# Design review: a minibinder against a helical face of a bAvd-like protein

The site on this target, a bAvd-like domain-containing protein from Cloacibacillus porcorum, posed a problem of mixed chemistry. Aromatic and aliphatic side chains lay among acids and bases on a helical surface, so a binder had to cover nonpolar ground while accommodating the charges around it. All structures and binding outcomes described here came from computation, not measurement.

Target sequence: MVGKKSELTIITKAKELTDYIFVATESSPKKYRYTFTARLQNKSLEVVETLYAANDVYIGGGESSKRYERRLDLQHKALTDLKVIDYLSFVASERGCLLKRQYEHLSELISDCSNLLGAWINSDKKRFASRT

Starting binder: RSRAEIVERVFERFGGDLDHEIFLPYLVRRLKRDFPDVDLKDPEDRRRAVRYLSSDFIEILAALVGGIDPEEEERLTELVDAYLREIAEQ

Predicted structure:
């Protein structure tokens, strides 16, 4: 019996991004707590939640077109939120909330997440097309 | 179409500072990342970069502030164009 509960790579990577955001913002100046820190932390958690929600939408079987569209919508929402995190973390680094090197590492993690998510969207598109 | 008007209206609700000191360096970074071979003095290259960057940034702002109306989209596109022309002159 195959031990199948390995998590999608995109979800693991998104958790890695979230973990780093919490570490990087831990010591941020108090004046940025409610503008950058809380917002970055909340958005990164939202990405993980959205990816789990997308993964829970079953797109096999009959009459799956509406479920495929819903899953795709969630995946695109996660992509948009990754762009938001990149922009906010850049602004945070320019304002001294994050170090430049912290932003550079965040940007790498975000790029990794975006690439994996794009691959997931592509894989779903091929699977859905082969079933119709 | 002043740069200050667009920045003030769009980012006031966000609470962050989006001005020449922030948004210009952001666009420079995006150009290096997404358009490493762009010639901003070539009108076709510049139009392509403006379309891509403004569209992407409109999506970001809409997500941050709960939507952007067509007038705000047009003004942001004009702002991106103005900044890319400024970068081209440097």
């Amino acid at each position: 019996m195959v031990g199948k509960k390995s998590e999608l790579t995109i979800i693991t990577k998104a958790k890695e991004l979230t973990d780093y955001i919490f570490v990087a913002t831990e010591s941020s100046p108090k004046k940025y707590r409610y503008t950058f820190t809380a917002r970055l932390q909340n958005k990164s958690l939202e990405v993980v939640e959205t990816l789990y929600a997308a993964n829970d939408v079953y797109i096999g079987g009959g009459e799956s077109s509406k479920r495929y569209e819903r899953r795709l919508d969630l995946q695109h929402k996660a992509l948009t939120d990754l762009k938001v995190i990149d922009y906010l973390s850049f602004v945070a680094s320019e304002r001294g909330c994050l170090l430049k090197r912290q932003y550079e590492h965040l940007s790498e993690l975000i790029s990794d997440c975006s690439n994996l998510l794009g691959a997931w969207i592509n894989s779903d598109k091929k699977r859905f097309a082969s079933r119709t | 179409r002043s740069r200050a008007e667009i920045v003030e209206r769009v980012f006031e609700r966000f609470g962050g500072d989006l001005d020449h000191e922030i948004f210009l360096p952001y666009l420079v970074r995006r150009l290096k990342r997404d358009f490493p071979d762009v010639d901003l003095k070539d009108p076709e290259d510049r139009r392509r970069a403006v379309r891509y960057l403004s569209s992407d940034f409109i999506e970001i702002l809409a997500a941050l502030v709960g939507g952007i109306d067509p007038e705000e989209e047009e003004r942001l596109t004009e702002l991106v164009d103005a900044y890319l022309r400024e970068i081209a002159e440097q």

Initially, the binder's second helix laid Pro25, Tyr26 and Arg29 against target Phe90, while binder Arg33 paired with target Asp86. Its third helix offered Asp56 and Glu59 to target Lys83, and spread Phe57, Ile60 and Leu64 over target Val84, Tyr87 and Leu88. A binder loop carrying Asp17 and Ile22 reached target Arg95.

Every mutation below was made in the binder, and each round was built on and compared with the best design so far.

## The aromatic centre and its neighbouring loop

Round 1, p.Tyr26Phe/p.Tyr83Val, was predicted to weaken binding. Phe26 still lay against target Tyr87 and Phe90, and binder position 83 had no lasting target contact in either form. Elsewhere, binder Asp17 lost its salt bridge and the third helix lost some nonpolar contact. Neither mutation could be blamed individually.

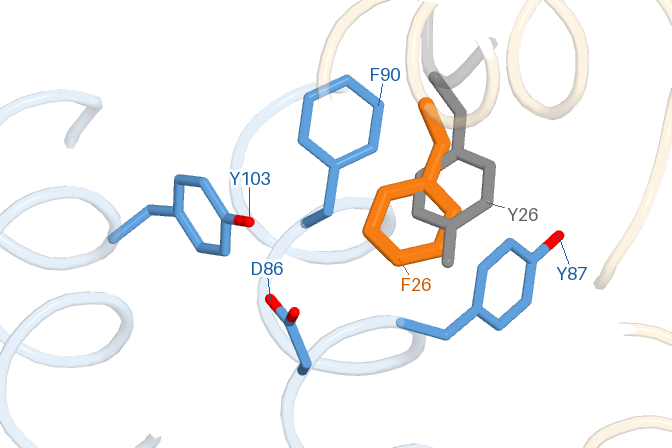
The p.Tyr26Phe site, with the old side chain gray, the new one orange, and target Asp86, Tyr87, Phe90 and Tyr103 blue. Dashes in these pictures mark polar contacts in a single prediction; the text follows the consensus of the predictions, so the two can differ.

In round 2, p.Asp17Met/p.Leu18Ile/p.Tyr26Phe gave a predicted loss. Met17 exchanged the salt bridge to target Arg95 for a backbone hydrogen bond with target Tyr87. Positions 18 and 26 kept their contacts, making the missing charge pair a plausible cause.

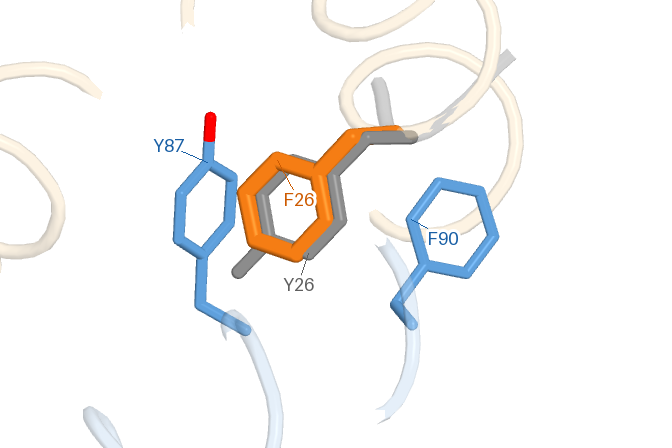
Mutation p.Tyr26Phe beside target Tyr87 and Phe90.

Round 3, p.Phe11Trp/p.Asp19Phe/p.Ile22Glu, left predicted binding about the same. Trp11 stayed off the interface, while Phe19 gained contact with target Tyr87. Binder Glu21 and Glu22 took over from Asp17 in pairing with target Arg95, but Glu22 also sat near the like charge of target Glu94. Gains and costs may have cancelled.

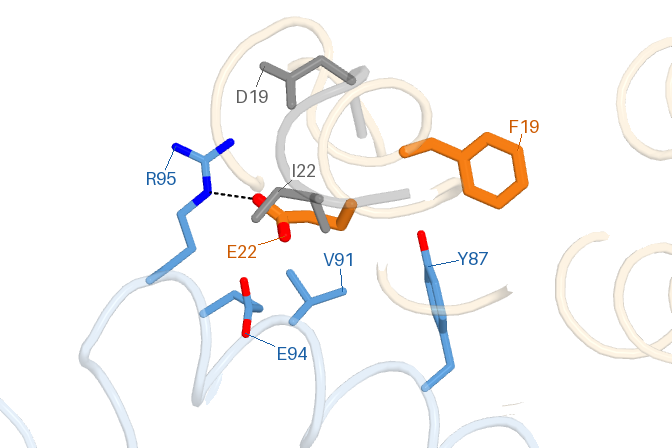
Mutations p.Ile22Glu and p.Asp19Phe with target Tyr87, Val91, Glu94 and Arg95.

The round 4 variant, p.Tyr26Val/p.Arg29Phe, was predicted to bind more weakly. Both new side chains still met the target's aromatic rings, but Phe29 could not reproduce arginine's hydrogen bonds to target Tyr103 and Ser107. That loss may have mattered, although the binder's Asp17 salt bridge also disappeared.

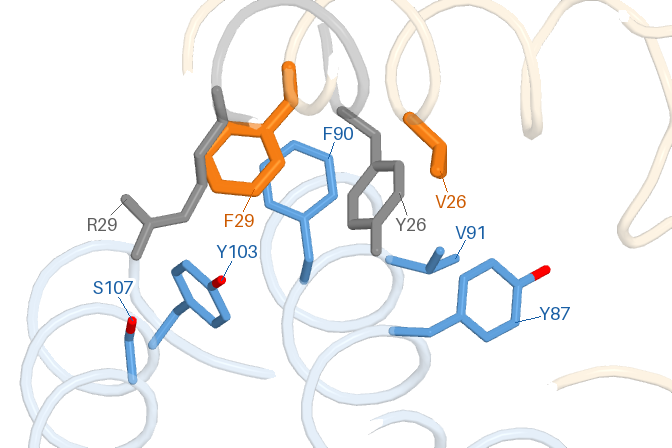
Mutations p.Arg29Phe and p.Tyr26Val among target Tyr87, Phe90, Tyr103 and Ser107.

## The two contacting helices and their surroundings

Round 5, p.Phe23Leu/p.Asp56Tyr/p.Leu64Pro, brought a large predicted loss. The binder could not be placed reliably, so only the old contacts offered clues. Tyrosine removed a charge that had paired with target Lys83, and proline, which lacks a backbone NH, may have distorted the helix where Leu64 had covered target Val84 and Leu88.

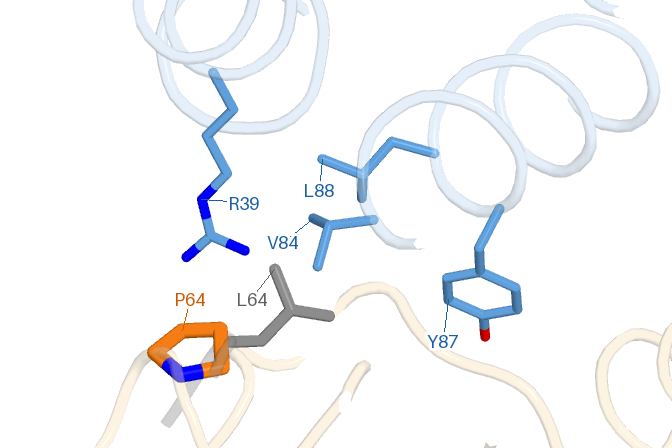
Mutation p.Leu64Pro with target Arg39, Val84, Tyr87 and Leu88.

In round 6, p.Leu18Ala/p.Arg29Lys/p.Glu59Thr was expected to hurt. Lys29 kept the hydrogen bond to target Ser107 but not the one to target Tyr103. Thr59 still touched target Thr80 but could not form a salt bridge with target Lys83, and Ala18 gave up a marginal contact. Either polar loss could have contributed.

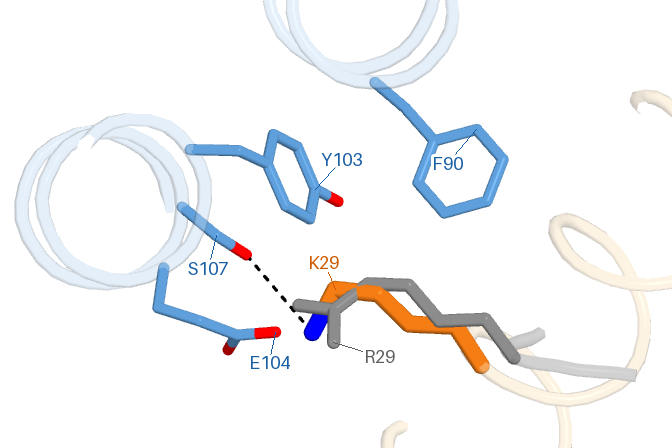
Mutation p.Arg29Lys near target Phe90, Tyr103, Glu104 and Ser107.

Round 7, p.Phe14Trp/p.Asp56Ser/p.Phe57Tyr, made the design far less likely to bind, by the model. No trustworthy arrangement of the complex emerged. Ser56 removed an acid facing target Lys83, Tyr57 added a hydroxyl to a ring that had met target Tyr87, and the bulkier Trp14 might have strained the binder's own fold.

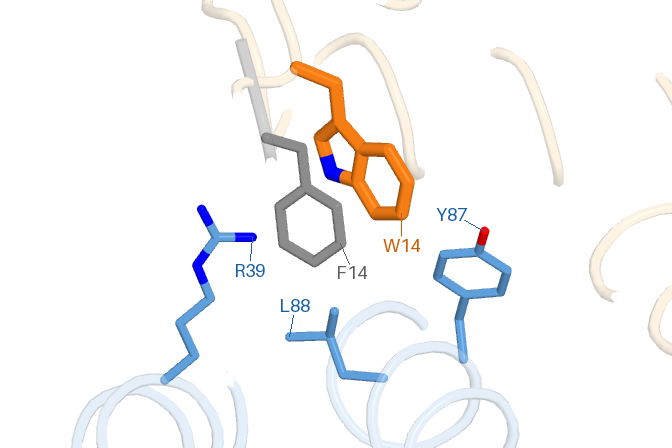
Mutation p.Phe14Trp with target Arg39, Tyr87 and Leu88.

For round 8, p.Asp17Met/p.Tyr26Phe, the prediction was weaker binding. Met17 rested on target Phe36 in place of the salt bridge to target Arg95, while Phe26 kept its aromatic neighbours. This pair thus produced a loss without the position 18 mutation of round 2.

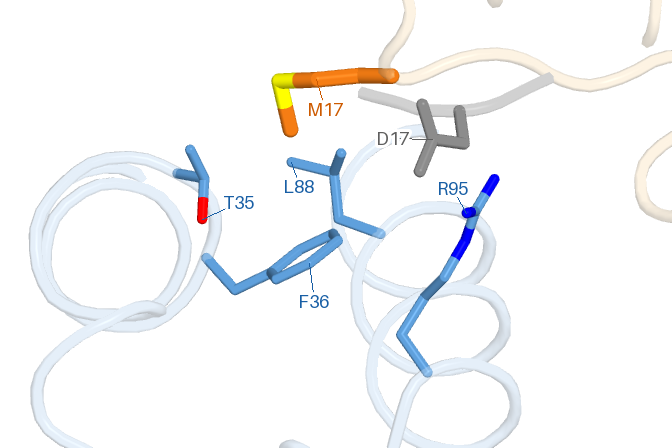
Mutation p.Asp17Met with target Thr35, Phe36, Leu88 and Arg95.

Round 9, p.Arg29Ser/p.Asp56Arg, was a predicted loss. The short Ser29 hardly reached target Phe90 and Tyr103. Arg56 paired with target Asp86 instead of target Lys83, and binder Arg33 and Asp17 both lost their salt bridges. The new arginine may have displaced Arg33 from its partner.

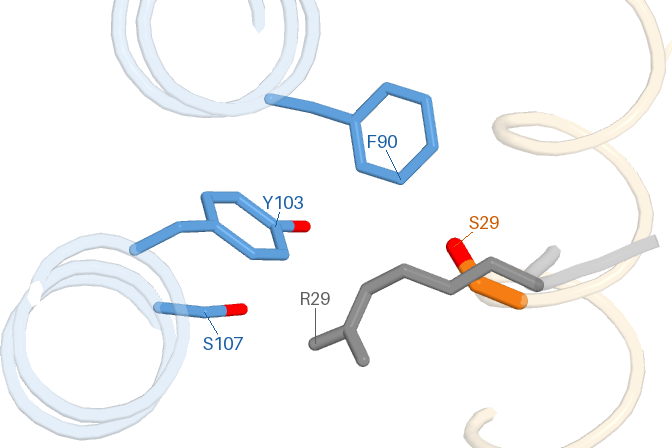
Mutation p.Arg29Ser facing target Phe90, Tyr103 and Ser107.

With p.Arg29His/p.Phe57Gln, the round 10 design was predicted to bind more tightly, and it replaced the start as the best design so far. His29 retained contact with target Phe90 and the hydrogen bond to target Tyr103, though not that to target Ser107. Gln57 lay against target Tyr87, as phenylalanine had. A compact polar ring plausibly suited this aromatic, hydroxyl-bearing patch, but no new contact explained the gain, and neither mutation was tested alone.

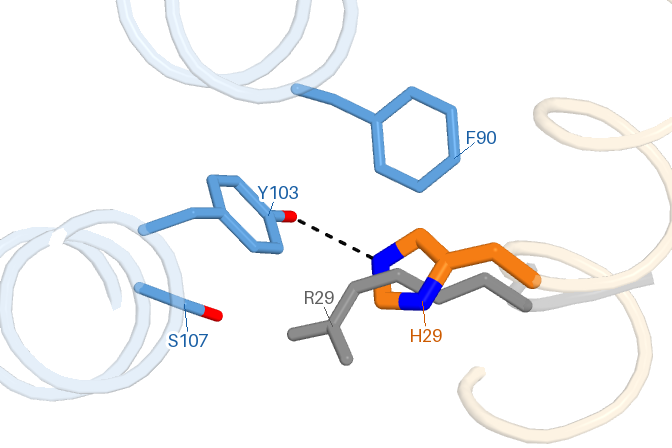
Mutation p.Arg29His facing target Phe90, Tyr103 and Ser107.

Round 11, p.Tyr52Lys/p.Ile60Val/p.Ala62Lys, was predicted to strengthen binding, and all three mutations were carried forward. The smaller Val60 still met target Lys83, Val84 and Tyr87. Lys62 made no lasting contact, and Lys52 came close to target Lys83, normally an unfavourable pairing.

On the binder's second helix, Tyr26 gained a hydrogen bond to target Asp86, and His29 and Arg33 bonded to target Ser107. Meanwhile, binder Ile22 and His29 drew away from target Val91 and Phe90, respectively. A small shift in seating may have improved the polar fit, but no single mutation could take the credit.

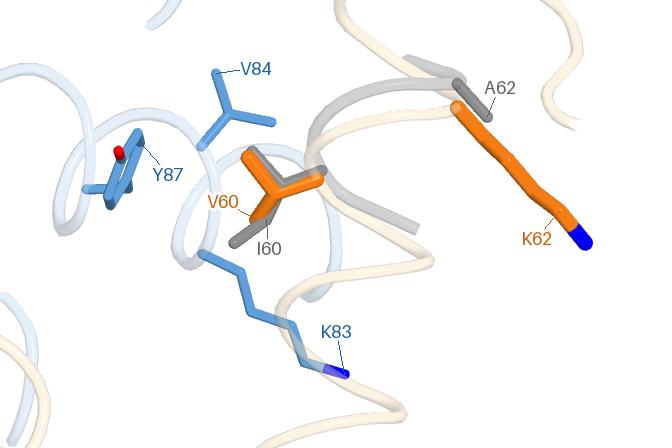
Mutations p.Ile60Val and p.Ala62Lys with target Lys83, Val84 and Tyr87.

In round 12, p.His29Ser/p.Leu64Glu was expected to hurt badly. The complex could not be modelled with confidence. Serine probably fell short of histidine's hydrogen-bond partners, and Glu64 would have brought a charge against nonpolar target Val84 and Leu88, where shedding water is costly.

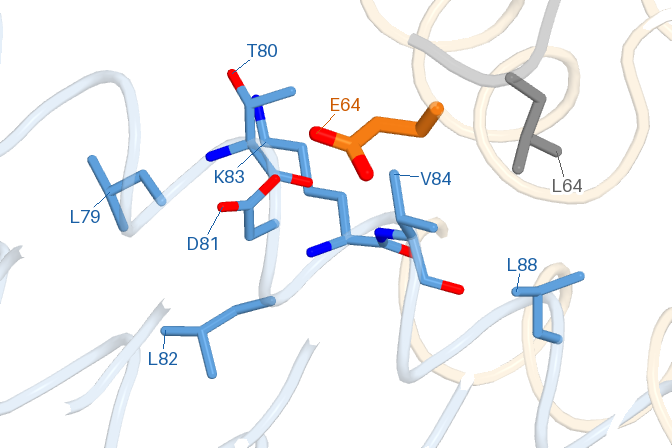
Mutation p.Leu64Glu, overlaid on the earlier design's pose, near target Thr80, Lys83, Val84 and Leu88.

## The loop, the second helix and the charged rim

Round 13, p.Phe14Leu/p.Tyr26Phe/p.Glu59Ala, was predicted to be roughly neutral. Leu14 lost faint contacts with target Arg39 and Leu88, Phe26 touched target Asp86 without a hydrogen bond, and Ala59 gave up the polar links to target Thr80 and Lys83. Those links appeared dispensable here, perhaps because water competes for such groups.

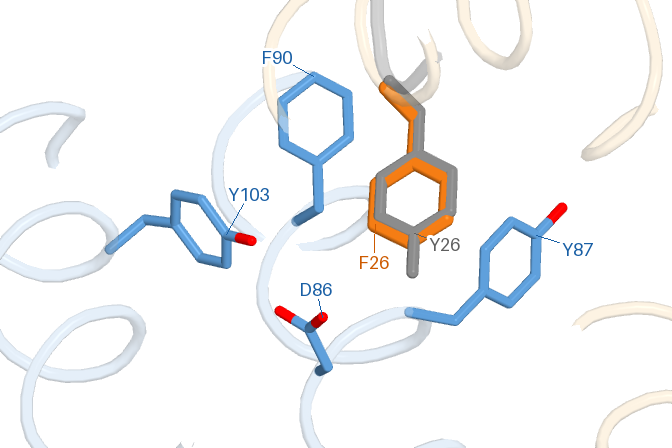
Mutation p.Tyr26Phe amid target Asp86, Tyr87, Phe90 and Tyr103.

Round 14, p.Phe14His/p.Pro25Ser, was predicted to weaken binding. His14 only grazed target Arg39 and no longer reached target Leu88, while Ser25 stayed on target Phe90. Binder His29 lost its bond to target Ser107, yet the loop gained contacts, so the interface gave no clear explanation.

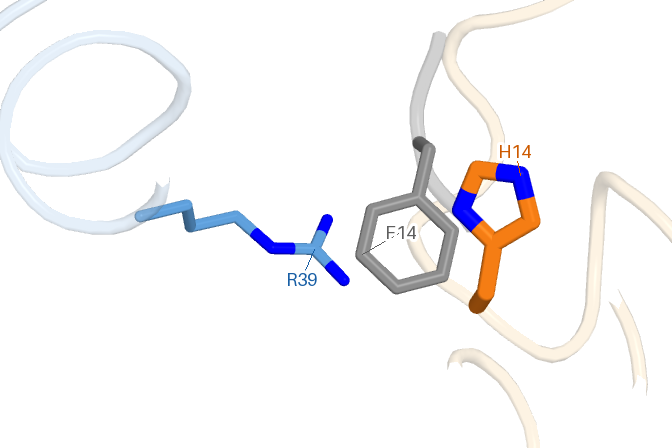
Mutation p.Phe14His near target Arg39, with the old binder overlaid on the new pose.

In round 15, p.Gly15Asn/p.Ile22Ser/p.Arg30Glu produced a steep predicted loss, leaving no dependable placement. Gly15 had made a backbone hydrogen bond with target Arg95, possibly through a conformation that glycine adopts most easily. Ser22 removed nonpolar bulk near target Val91, and Glu30 would have set an acid near target Asp86. Any of these could have contributed.

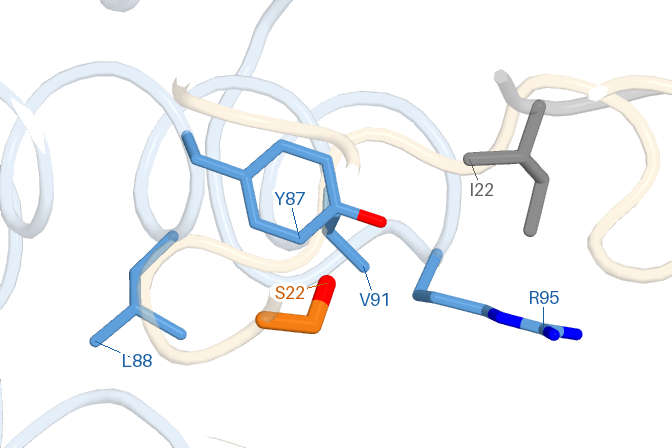
Mutation p.Ile22Ser, overlaid on the earlier design's pose, with target Tyr87, Leu88, Val91 and Arg95.

Round 16, p.Tyr26Phe/p.Val28Ala, made little difference to predicted binding. Phe26 lost the hydrogen bond to target Asp86 but kept its ring against target Tyr87 and Phe90, and position 28 remained outside the interface. The hydroxyl seemed to add little.

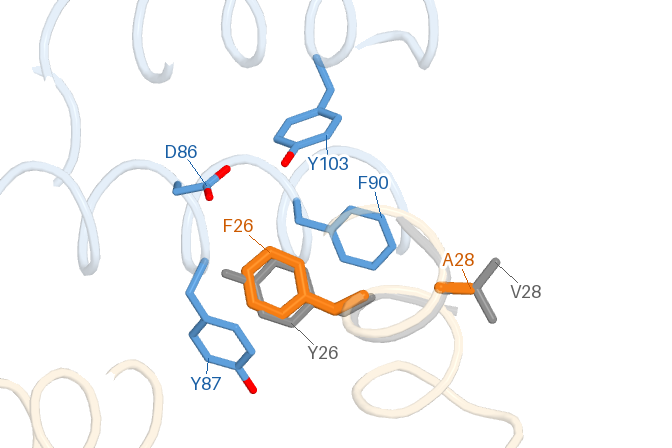
Mutations p.Tyr26Phe and p.Val28Ala with target Asp86, Tyr87, Phe90 and Tyr103.

The round 17 variant, p.Pro25Leu/p.Tyr26Phe, was expected to bind about as well as the best design so far. Leu25 took over proline's contact with target Phe90, and Phe26 behaved as in round 16. Binder Ile22 settled closer to the target without evident benefit.

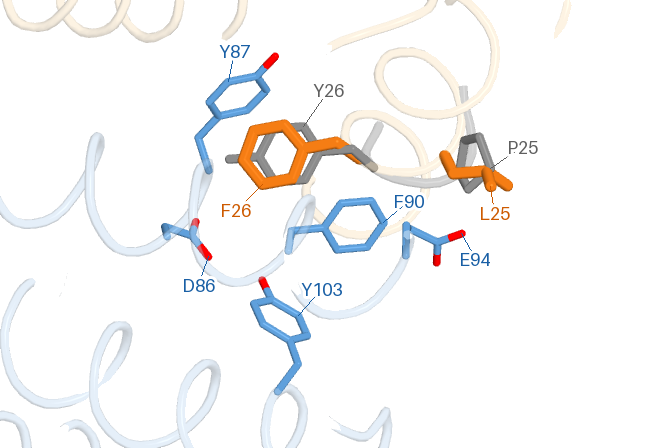
Mutations p.Tyr26Phe and p.Pro25Leu with target Asp86, Tyr87, Phe90 and Glu94.

Round 18, p.Gly15Lys/p.Phe23Tyr/p.Asp56Gln, left the design less likely to bind, by the model. Tyr23 stayed on target Tyr87, but Lys15 lost the backbone bond to target Arg95 and neutral Gln56 scarcely met target Lys83. These losses apparently outweighed any relief from binder Lys52 parting from that same target lysine.

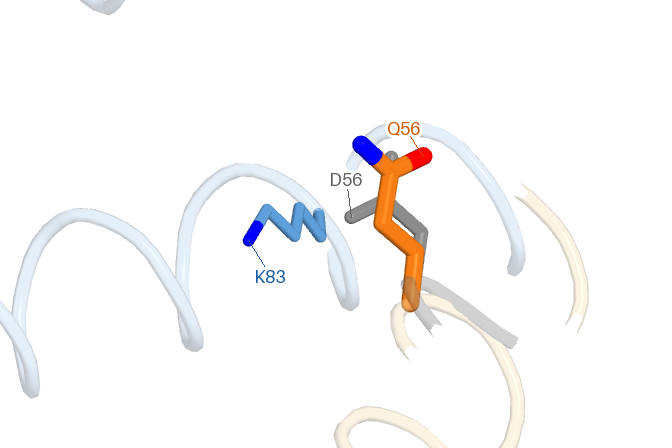
Mutation p.Asp56Gln beside target Lys83.

In round 19, p.Ile22Met/p.Tyr26Phe gave a predicted loss. Met22 made fuller contact with target Val91 and Glu94, and binder Asp19 paired with target Arg95, while Phe26 lost its bond to target Asp86. The contacts did not explain the result. Since Phe26 had been tolerated three times in this background, suspicion fell on the flexible methionine or on the combination.

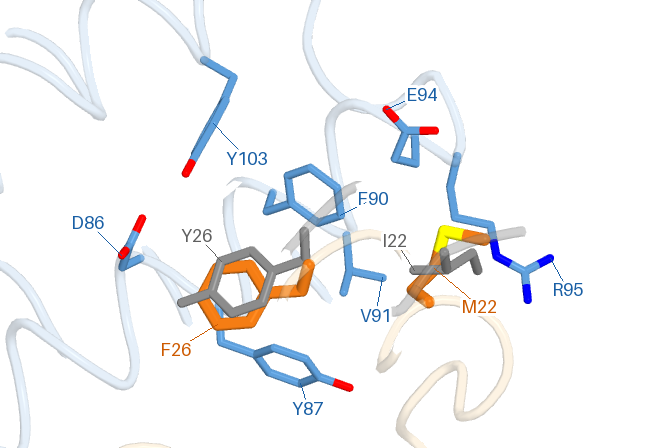
Mutations p.Tyr26Phe and p.Ile22Met with target Asp86, Tyr87, Phe90, Val91, Glu94 and Arg95.

## The interface as a whole

The best design overall came from round 11. It carried p.Arg29His/p.Tyr52Lys/p.Phe57Gln/p.Ile60Val/p.Ala62Lys and was predicted to bind more tightly than the start, with a confidently modelled interface.

Final binder: RSRAEIVERVFERFGGDLDHEIFLPYLVHRLKRDFPDVDLKDPEDRRRAVRKLSSDQIEVLKALVGGIDPEEEERLTELVDAYLREIAEQ

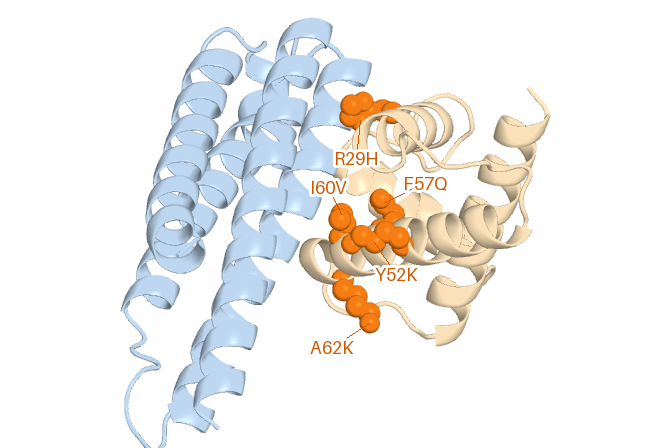
The final complex, with the target pale blue, the binder pale orange and the side chains that differ from the start as orange spheres.

Because mutations always came in groups, the preferences at each position remained inferences. The predictions favoured nonpolar cover for target Val84, Tyr87, Leu88 and Phe90, supplied by binder Phe23, Pro25, Tyr26, Val60 and Leu64. Glutamine served at position 57, and the final background tolerated phenylalanine at 26 and leucine at 25. At binder position 29, the predictions favoured a side chain that hydrogen-bonded to target Tyr103, as histidine and arginine did.

Around that centre, the favoured design kept binder Asp56 opposite target Lys83, binder Arg33 opposite target Asp86, and a loop contact with target Arg95 through binder Gly15. Every variant replacing Asp56 or Gly15 fared worse, whereas Glu59 appeared more negotiable. The predictions also argued against proline or an acid at binder position 64, serine, lysine or phenylalanine at 29, and methionine at 17. Extra loop packing was no reliable route to a predicted gain.